Engineer: The target is tubulin-specific chaperone A from Teratosphaeriaceae, and the site is a helical surface mixing hydrophobic, polar and charged side chains. The binder is a nanobody, numbered sequentially rather than by an antibody scheme.

Target sequence: MLRPPSSTPRTQGLRPLVHRIVKAKEMAPGKQSKVHALIAKAKARFAAKKRENNLAQQATDLIFVAHSINDQIQKAIVEAQNLVVSARDNPHPTDPPPRDPLFSPPKDAPLAGSERRRLAYNAVVDRYRSVQDNMRVLQERVTSFQEDVKKLKAVHVPAKKMRKVDHDVEALENACGNMDVAMLKLAAEIGEAKRAAT

Starting nanobody: QVQLVESGGGLVQPGGSLRLSCAASGFTSDDYTMGWYRQAPGKQRELVARFSTYSSNLYADSVKGRFTISGDNAKNTVYLQMNSLKPEDTAVYYCNALELGGGGFFSFKNYWGQGTQVTVSS

The predicted pose of the binder on its target:
Amino acid sequence: MLRPPSSTPRTQGLRPLVHRIVKAKEMAPGKQSKVHALIAKAKARFAAKKRENNLAQQATDLIFVAHSINDQIQKAIVEAQNLVVSARDNPHPTDPPPRDPLFSPPKDAPLAGSERRRLAYNAVVDRYRSVQDNMRVLQERVTSFQEDVKKLKAVHVPAKKMRKVDHDVEALENACGNMDVAMLKLAAEIGEAKRAAT
Amino acid sequence: QVQLVESGGGLVQPGGSLRLSCAASGFTSDDYTMGWYRQAPGKQRELVARFSTYSSNLYADSVKGRFTISGDNAKNTVYLQMNSLKPEDTAVYYCNALELGGGGFFSFKNYWGQGTQVTVSS
Repeated sequence: MLRPPSSTPRTQGLRPLVHRIVKAKEMAPGKQSKVHALIAKAKARFAAKKRENNLAQQATDLIFVAHSINDQIQKAIVEAQNLVVSARDNPHPTDPPPRDPLFSPPKDAPLAGSERRRLAYNAVVDRYRSVQDNMRVLQERVTSFQEDVKKLKAVHVPAKKMRKVDHDVEALENACGNMDVAMLKLAAEIGEAKRAAT
Repeated sequence: QVQLVESGGGLVQPGGSLRLSCAASGFTSDDYTMGWYRQAPGKQRELVARFSTYSSNLYADSVKGRFTISGDNAKNTVYLQMNSLKPEDTAVYYCNALELGGGGFFSFKNYWGQGTQVTVSS
């Protein structure tokens, strides 16, 4: 029984819960045990709902981070592709004239075209490494999230409420898979850019 | 110091439209992305939309087809065009920026605006 067997009439108005709680405290131990069981069930349901809400927030945040990292990967792909196009369009970039040994170079003197191309390549490699580090941090947090989902499923949450969590887990797995595929493309584009810039 | 300045909130009738803006300043690089979250009274903050320069924008299912995020990289500004507004869109809308790799190789930094109220009511 989910609540004490109360025969309190409805005409007792707006104090029914307080009045029933006081009567339960004065009752035989068997009736107090039923009241405690109802309170324990209510506490368990509240805790499960709170945990579900926390997981929904975590999933949303992780999906957002995954999307943002994927945008970085695509940026690096474009940068690498631009280097390949630049090398095809100007295979022998010109260097600036030799410097006068009597003068310091101006601070804003243009870099040699070959040096500019090499620096641009190094920037793409640096972005690739930064993306790898961001992906490693994300995967640690995804692993922690997946363990929290397992804990929620072990509490026997109603199937309807689990549909939201399952949907968010699938979306996150798809986002992570898309990043893995994009990283393979980026590695290939960096390989082509290396040959073009060096 | 990073600043996010939101504008464009207000009161609108159901079926109406609003356009939110968020201008970012104080970032030392362009390695950040921007988006919108919202929080209705008594509810958790939820993602609304995330702008992407180099791939597809991200939208919450509840706003797909009605809301459009766009960006102006020259102004470090994102916009949220909100059409066909419903009472359930009533919330405080927060601009968010995520700086990837900020502070070295291993940190994500979130920045939040102060929020702008959107109210959809007859």

Analyst: Every structure and outcome here is computed, with nothing measured in a lab.

Engineer: The first variant changes the binder's threonine 33 to asparagine in CDR1 and serine 55 to threonine in CDR2. What happens?

Analyst: Thr33 rests against the target's Ser68 and hydrogen-bonds to it, while Ser55 only grazes that helix. Computed binding goes up, making this the incumbent, the design that later mutations build on. Asn33 stays against Ser68, Thr55 meets the target's Asn70 and Gln74, and both hydrogen-bond to its Asp71, which loses a bond to binder Ser52. Extra donors around that carboxylate probably help, though neither mutation can take the credit alone.

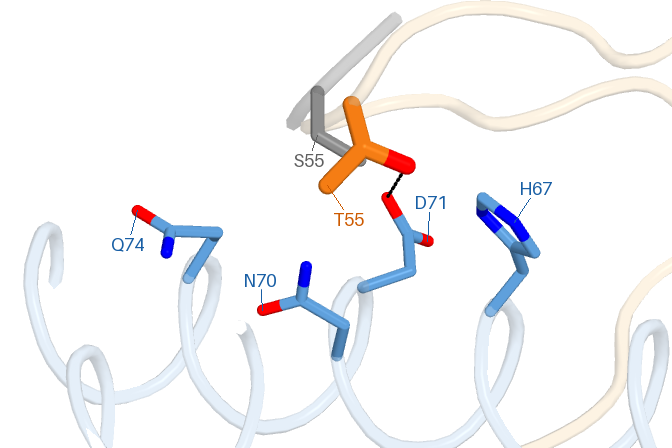
Serine 55 to threonine beside target His67, Asn70, Asp71 and Gln74, with the old side chain gray, the new one orange and target residues blue. Throughout, dashed lines are the polar contacts of just the one model drawn; a bond that most other predictions lack is treated as absent in the text.

Engineer: What about leucine 98 to valine, in CDR3?

Analyst: Leu98 lies against the target's Val65. Computed binding goes down sharply. Valine touches the target's Phe64 instead, which suggests that the shorter side chain cannot cover this hydrophobic patch as leucine does.

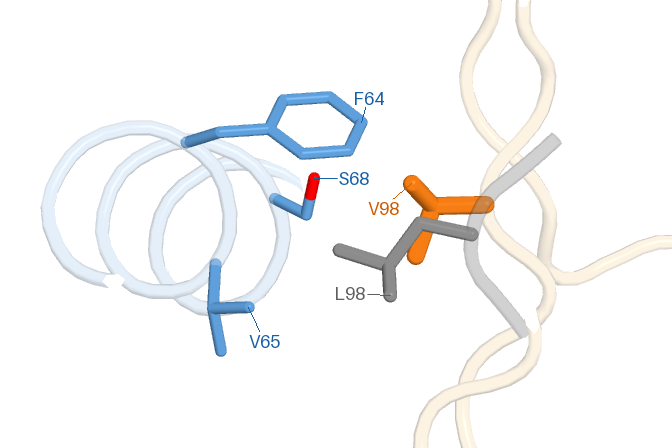
Leucine 98 to valine, with target Phe64, Val65 and Ser68.

Engineer: And phenylalanine 108 to tyrosine, in the same loop?

Analyst: Phe108 nestles among the target's Val65, Ile69, Asn134, Val137 and Leu138, bridging two helices. With tyrosine, computed binding goes down a long way. Of those contacts only Val65 survives, so in this design the added hydroxyl seems hard to fit into a mostly nonpolar groove.

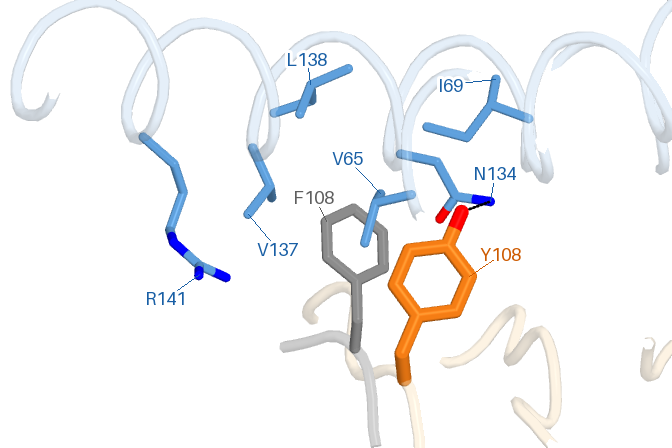
Phenylalanine 108 to tyrosine among target Val65, Ile69, Asn134, Val137, Leu138 and Arg141.

Engineer: Suppose phenylalanine 108 to tyrosine comes with threonine 53 to lysine, in CDR2.

Analyst: Phe108 occupies that groove, and the backbone of Thr53 hydrogen-bonds to the target's Asp71. Computed binding goes down, so the incumbent stays. Tyr108 again keeps only Val65, and Lys53 hardly reaches Asp71. The drop is smaller than with tyrosine alone, for reasons the contacts don't reveal.

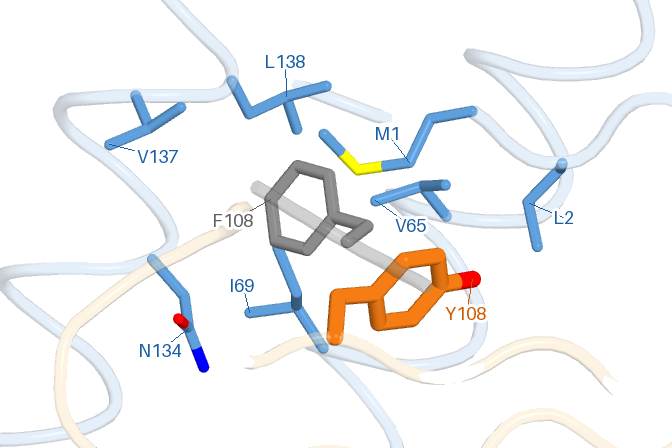
Phenylalanine 108 to tyrosine, with target residues including Val65, Ile69, Asn134, Val137 and Leu138.

Engineer: How does threonine 53 to lysine fare alongside threonine 55 to serine?

Analyst: Both threonines bond to the target's Asp71 through their backbones, and Thr55 adds a side-chain bond to it while touching Asn70 and Gln74. Computed binding is about level, and neither mutation is kept. Both backbone bonds persist, plausibly because they need no particular side chain. Ser55 lacks threonine's other contacts, but gains elsewhere, including a salt bridge from binder Asp31 to target Lys75, may compensate.

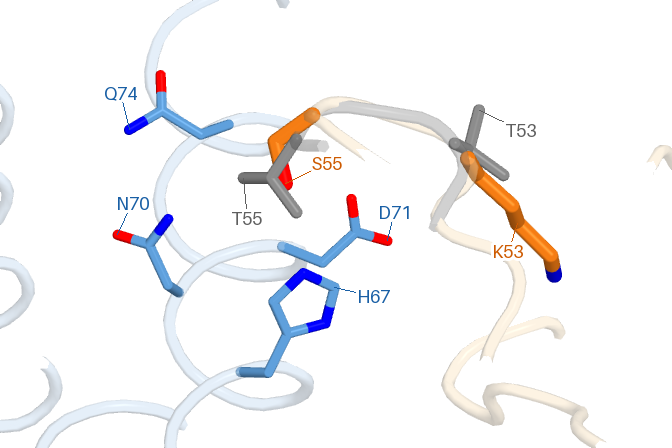
Threonine 55 to serine and threonine 53 to lysine, near target His67, Asn70, Asp71 and Gln74.

Engineer: What does serine 52 to aspartate do in that loop?

Analyst: Ser52 makes only glancing contact with the target's Asp71. Computed binding goes down steeply. The variant has no reliable modelled placement, so its contacts are unknown, but repulsion between neighboring carboxylates is a likely cause.

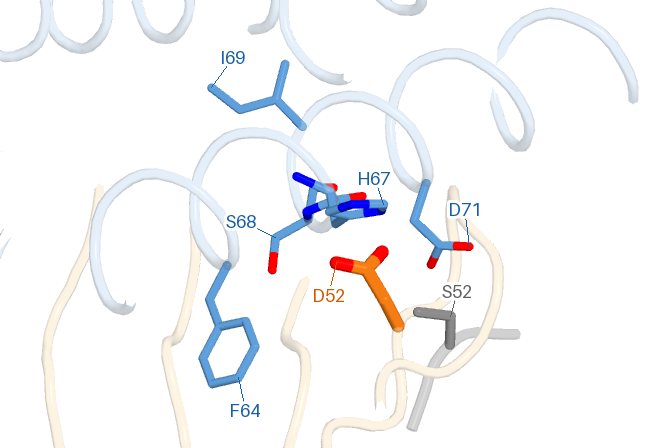
Serine 52 to aspartate, laid onto the incumbent's pose, with target Phe64, His67, Ser68, Ile69 and Asp71.

Engineer: And arginine 50 to glutamine, also in CDR2?

Analyst: Arg50 leans on the target's Phe64. Here computed binding goes up, and the variant becomes the incumbent. Gln50 keeps that contact and hydrogen-bonds to the Phe64 backbone, as well as to the target's His67 and Ser68. A shorter, neutral amide can both donate and accept hydrogen bonds, which probably suits this spot better than a bulky positive charge.

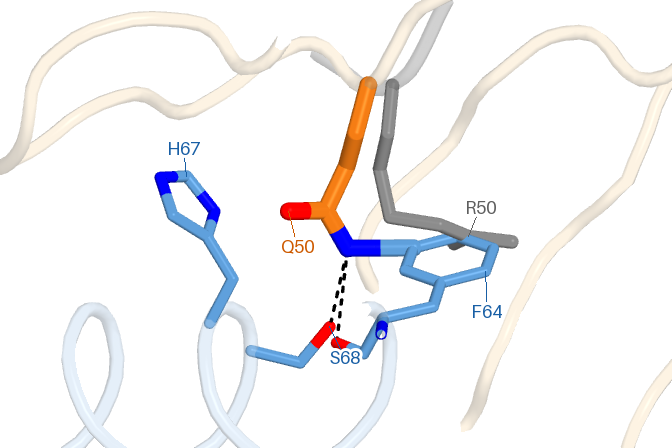
Arginine 50 to glutamine, facing target Phe64, His67 and Ser68.

Engineer: Take asparagine 33 to threonine together with glutamine 50 to arginine.

Analyst: Asn33 touches the target's Ser68 and bonds to Asp71, while Gln50 holds the network just described. Computed binding goes down heavily. Thr33 scarcely meets Ser68, and Arg50 retains only its packing against Phe64. Losing hydrogen bonds at both positions is the likely cost, although their shares are uncertain.

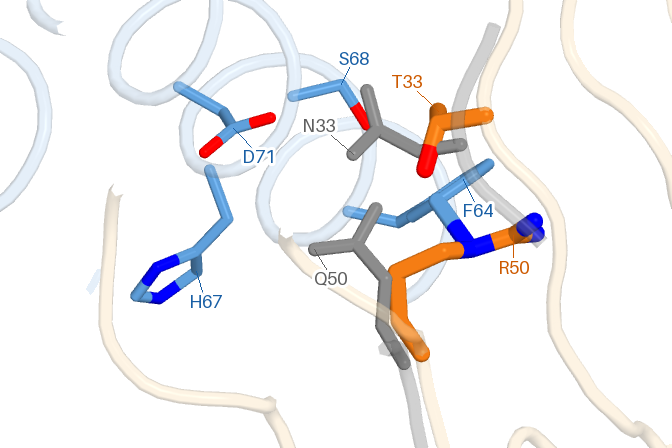
Glutamine 50 to arginine and asparagine 33 to threonine, with target Phe64, His67, Ser68 and Asp71.

Engineer: What comes of leucine 58 to isoleucine, in CDR2, plus phenylalanine 108 to arginine?

Analyst: Leu58 sits against the target's His67, and Phe108 fills its groove, now reaching the target's Arg141 too. Computed binding goes down by a wide margin, with no dependable pose. I suspect the positive charge placed among hydrophobic residues and near Arg141, but isoleucine's different branching could also matter.

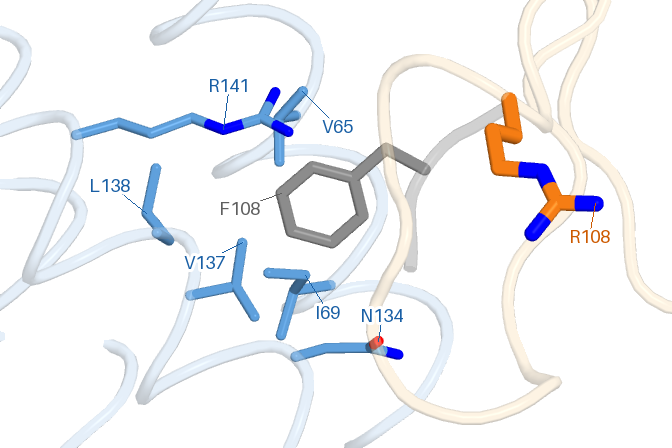
Phenylalanine 108 to arginine, laid onto the incumbent's pose, among target Val65, Ile69, Asn134, Val137, Leu138 and Arg141.

Engineer: How about threonine 53 to lysine with phenylalanine 108 to tyrosine on this incumbent?

Analyst: Thr53 has its backbone bond to the target's Asp71, and Phe108 has the same groove contacts. Computed binding barely moves, so the pair is not adopted. Lys53 preserves the backbone bond, while Tyr108 touches the target's Val65, Ile69 and Asn134 and bonds to the Asn134 backbone. The same pair is costly when the binder has Arg50, so Gln50 may steady a pose in which the hydroxyl finds a partner.

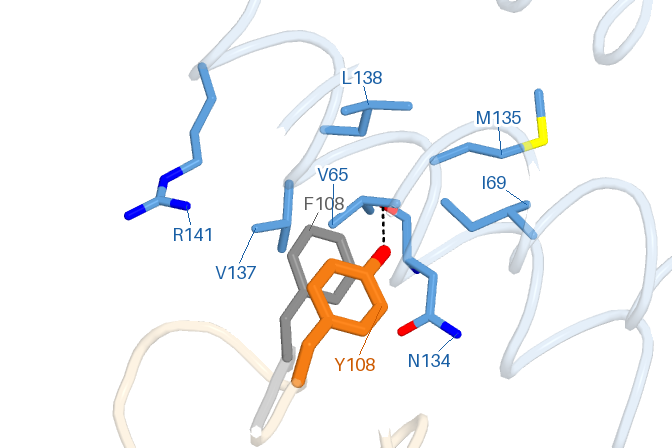
Phenylalanine 108 to tyrosine beside target Val65, Ile69, Asn134, Met135, Val137, Leu138 and Arg141.

Engineer: And threonine 53 to lysine with asparagine 110 to arginine, in CDR3?

Analyst: Thr53 bonds to the target's Asp71 as before, and Asn110 has no lasting contact with the target. Computed binding goes up, and both mutations enter the incumbent. Lys53 keeps the backbone bond, and Arg110 lies against the target's Asp61 and hydrogen-bonds to its backbone. Some contacts go, including binder Arg45's salt bridge to Asp61 and Gln50's bond to His67. Arginine's reach toward an acidic residue plausibly explains the gain, but no variant tests it alone.

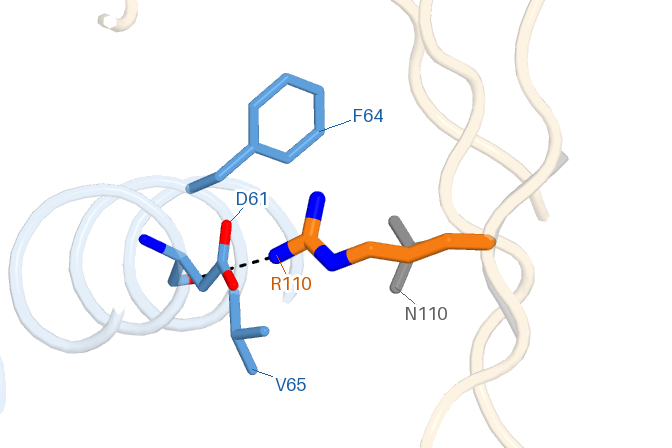
Asparagine 110 to arginine, near target Asp61, Phe64 and Val65.

Engineer: What does phenylalanine 108 to tyrosine do by itself now?

Analyst: In this incumbent, Phe108 contacts the target's Val65, Asn134 and Val137. Computed binding holds about steady, and phenylalanine stays. Tyr108 keeps those contacts, adds Arg141, and bonds to the backbones of Asn134 and Leu138. Those bonds may just repay the cost of taking the hydroxyl out of water, a cost apparently unmet in the Arg50 designs.

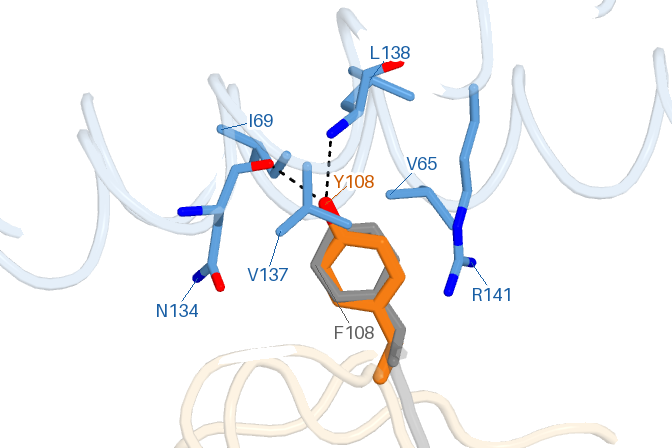
Phenylalanine 108 to tyrosine, with target Val65, Ile69, Asn134, Val137, Leu138 and Arg141.

Engineer: How does CDR3 take leucine 100 to asparagine?

Analyst: Leu100 lies across the target's Ser68, Ile69 and Gln72. Computed binding is essentially unchanged, leaving the incumbent in place. Asn100 contacts only Gln72 but hydrogen-bonds to it, so on this partly polar surface a bond may stand in for the lost packing.

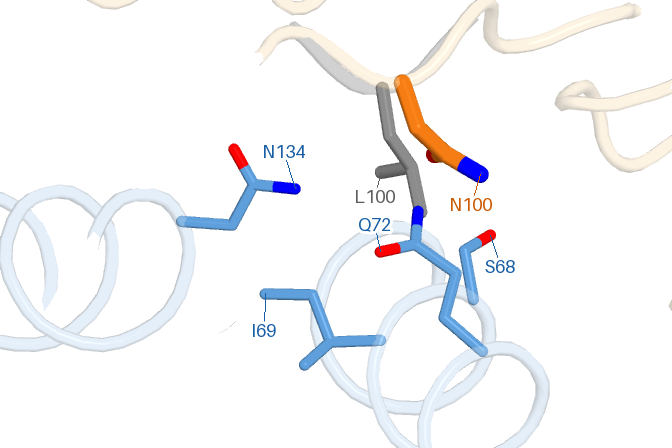
Leucine 100 to asparagine beside target Ser68, Ile69, Gln72 and Asn134.

Engineer: What about aspartate 30 to glutamate, in CDR1?

Analyst: Asp30 forms a salt bridge with the target's Lys75. There is little change in computed binding, and aspartate is retained. Glu30 makes no stable contact, which suggests this bridge adds little, as is common for charge pairs exposed to water.

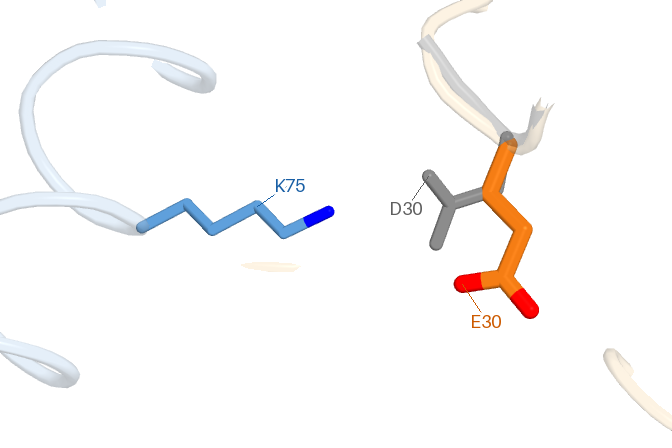
Aspartate 30 to glutamate, with target Lys75.

Engineer: Suppose a variant has asparagine 33 to aspartate and arginine 110 to serine.

Analyst: Asn33 engages the target's Ser68 and Asp71, and Arg110 its Asp61. Computed binding goes down greatly, and no trustworthy pose emerges. Aspartate would replace a donor with a negative charge beside Asp71, and serine is probably too short to reach Asp61. Either or both could be responsible.

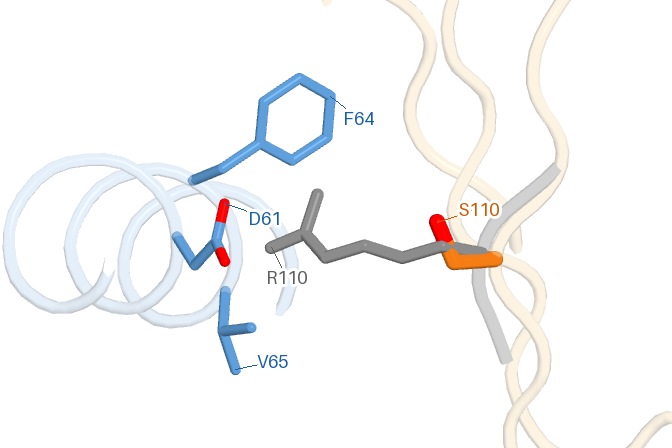
Arginine 110 to serine, laid onto the incumbent's pose, near target Asp61, Phe64 and Val65.

Engineer: And asparagine 33 to serine?

Analyst: Asn33 rests on the target's Ser68 and bonds to Asp71. Computed binding stays roughly where it is, so asparagine remains. Ser33 hydrogen-bonds to Ser68 instead, apparently a fair exchange of one polar contact for another.

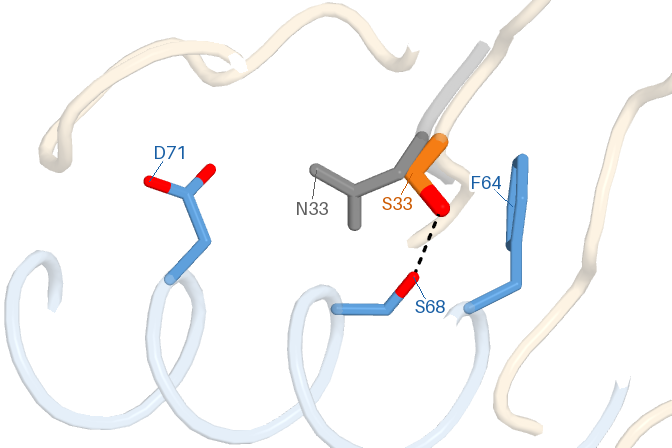
Asparagine 33 to serine, with target Phe64, Ser68 and Asp71.

Engineer: Which design comes out best overall?

Analyst: The one carrying threonine 33 to asparagine, arginine 50 to glutamine, threonine 53 to lysine, serine 55 to threonine and asparagine 110 to arginine. Its computed binding is far above the starting design's, and its interface is predicted with confidence.

Its sequence: QVQLVESGGGLVQPGGSLRLSCAASGFTSDDYNMGWYRQAPGKQRELVAQFSKYTSNLYADSVKGRFTISGDNAKNTVYLQMNSLKPEDTAVYYCNALELGGGGFFSFKRYWGQGTQVTVSS

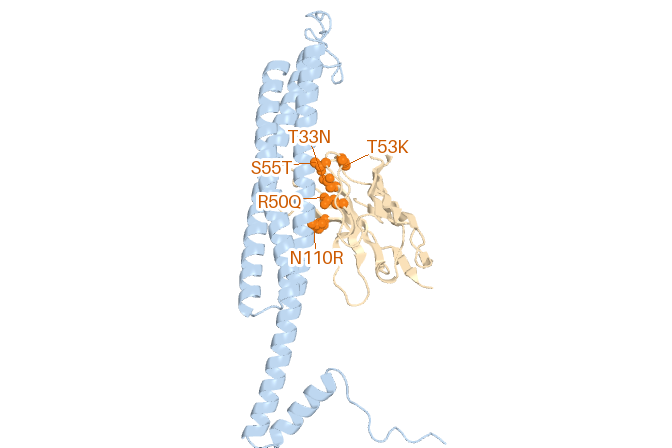
The whole final complex, with the target pale blue, the binder pale orange and side chains that differ from the start as orange spheres.

Engineer: So what does this target want from a binder?

Analyst: The predictions favor hydrophobic cover over the target's Phe64 and Val65 and the groove running toward Val137. The binder supplies it with Leu98 and an aromatic ring at 108, while framework Tyr37 and Leu47 lie against the target's Thr60 and Phe64. Phenylalanine is the safer ring, since tyrosine matches it only in designs carrying Gln50 and Lys53.

They also favor neutral hydrogen-bonding side chains facing the target's Ser68 and Asp71: glutamine at binder position 50, and asparagine or serine at 33. The best design further holds Asp71 with Thr55 and the CDR2 backbone, and reaches the target's Asp61 with Arg110, though both of those side chains arrive in paired mutations. Binder positions 30 and 100 tolerate the substitutions tried.

The predictions argue against shortening Leu98 to valine, returning to arginine at 50, or putting an acid at 52, next to the target's Asp71. On the weaker evidence of paired mutations, they also discourage an acid at 33 and a positive charge at 108.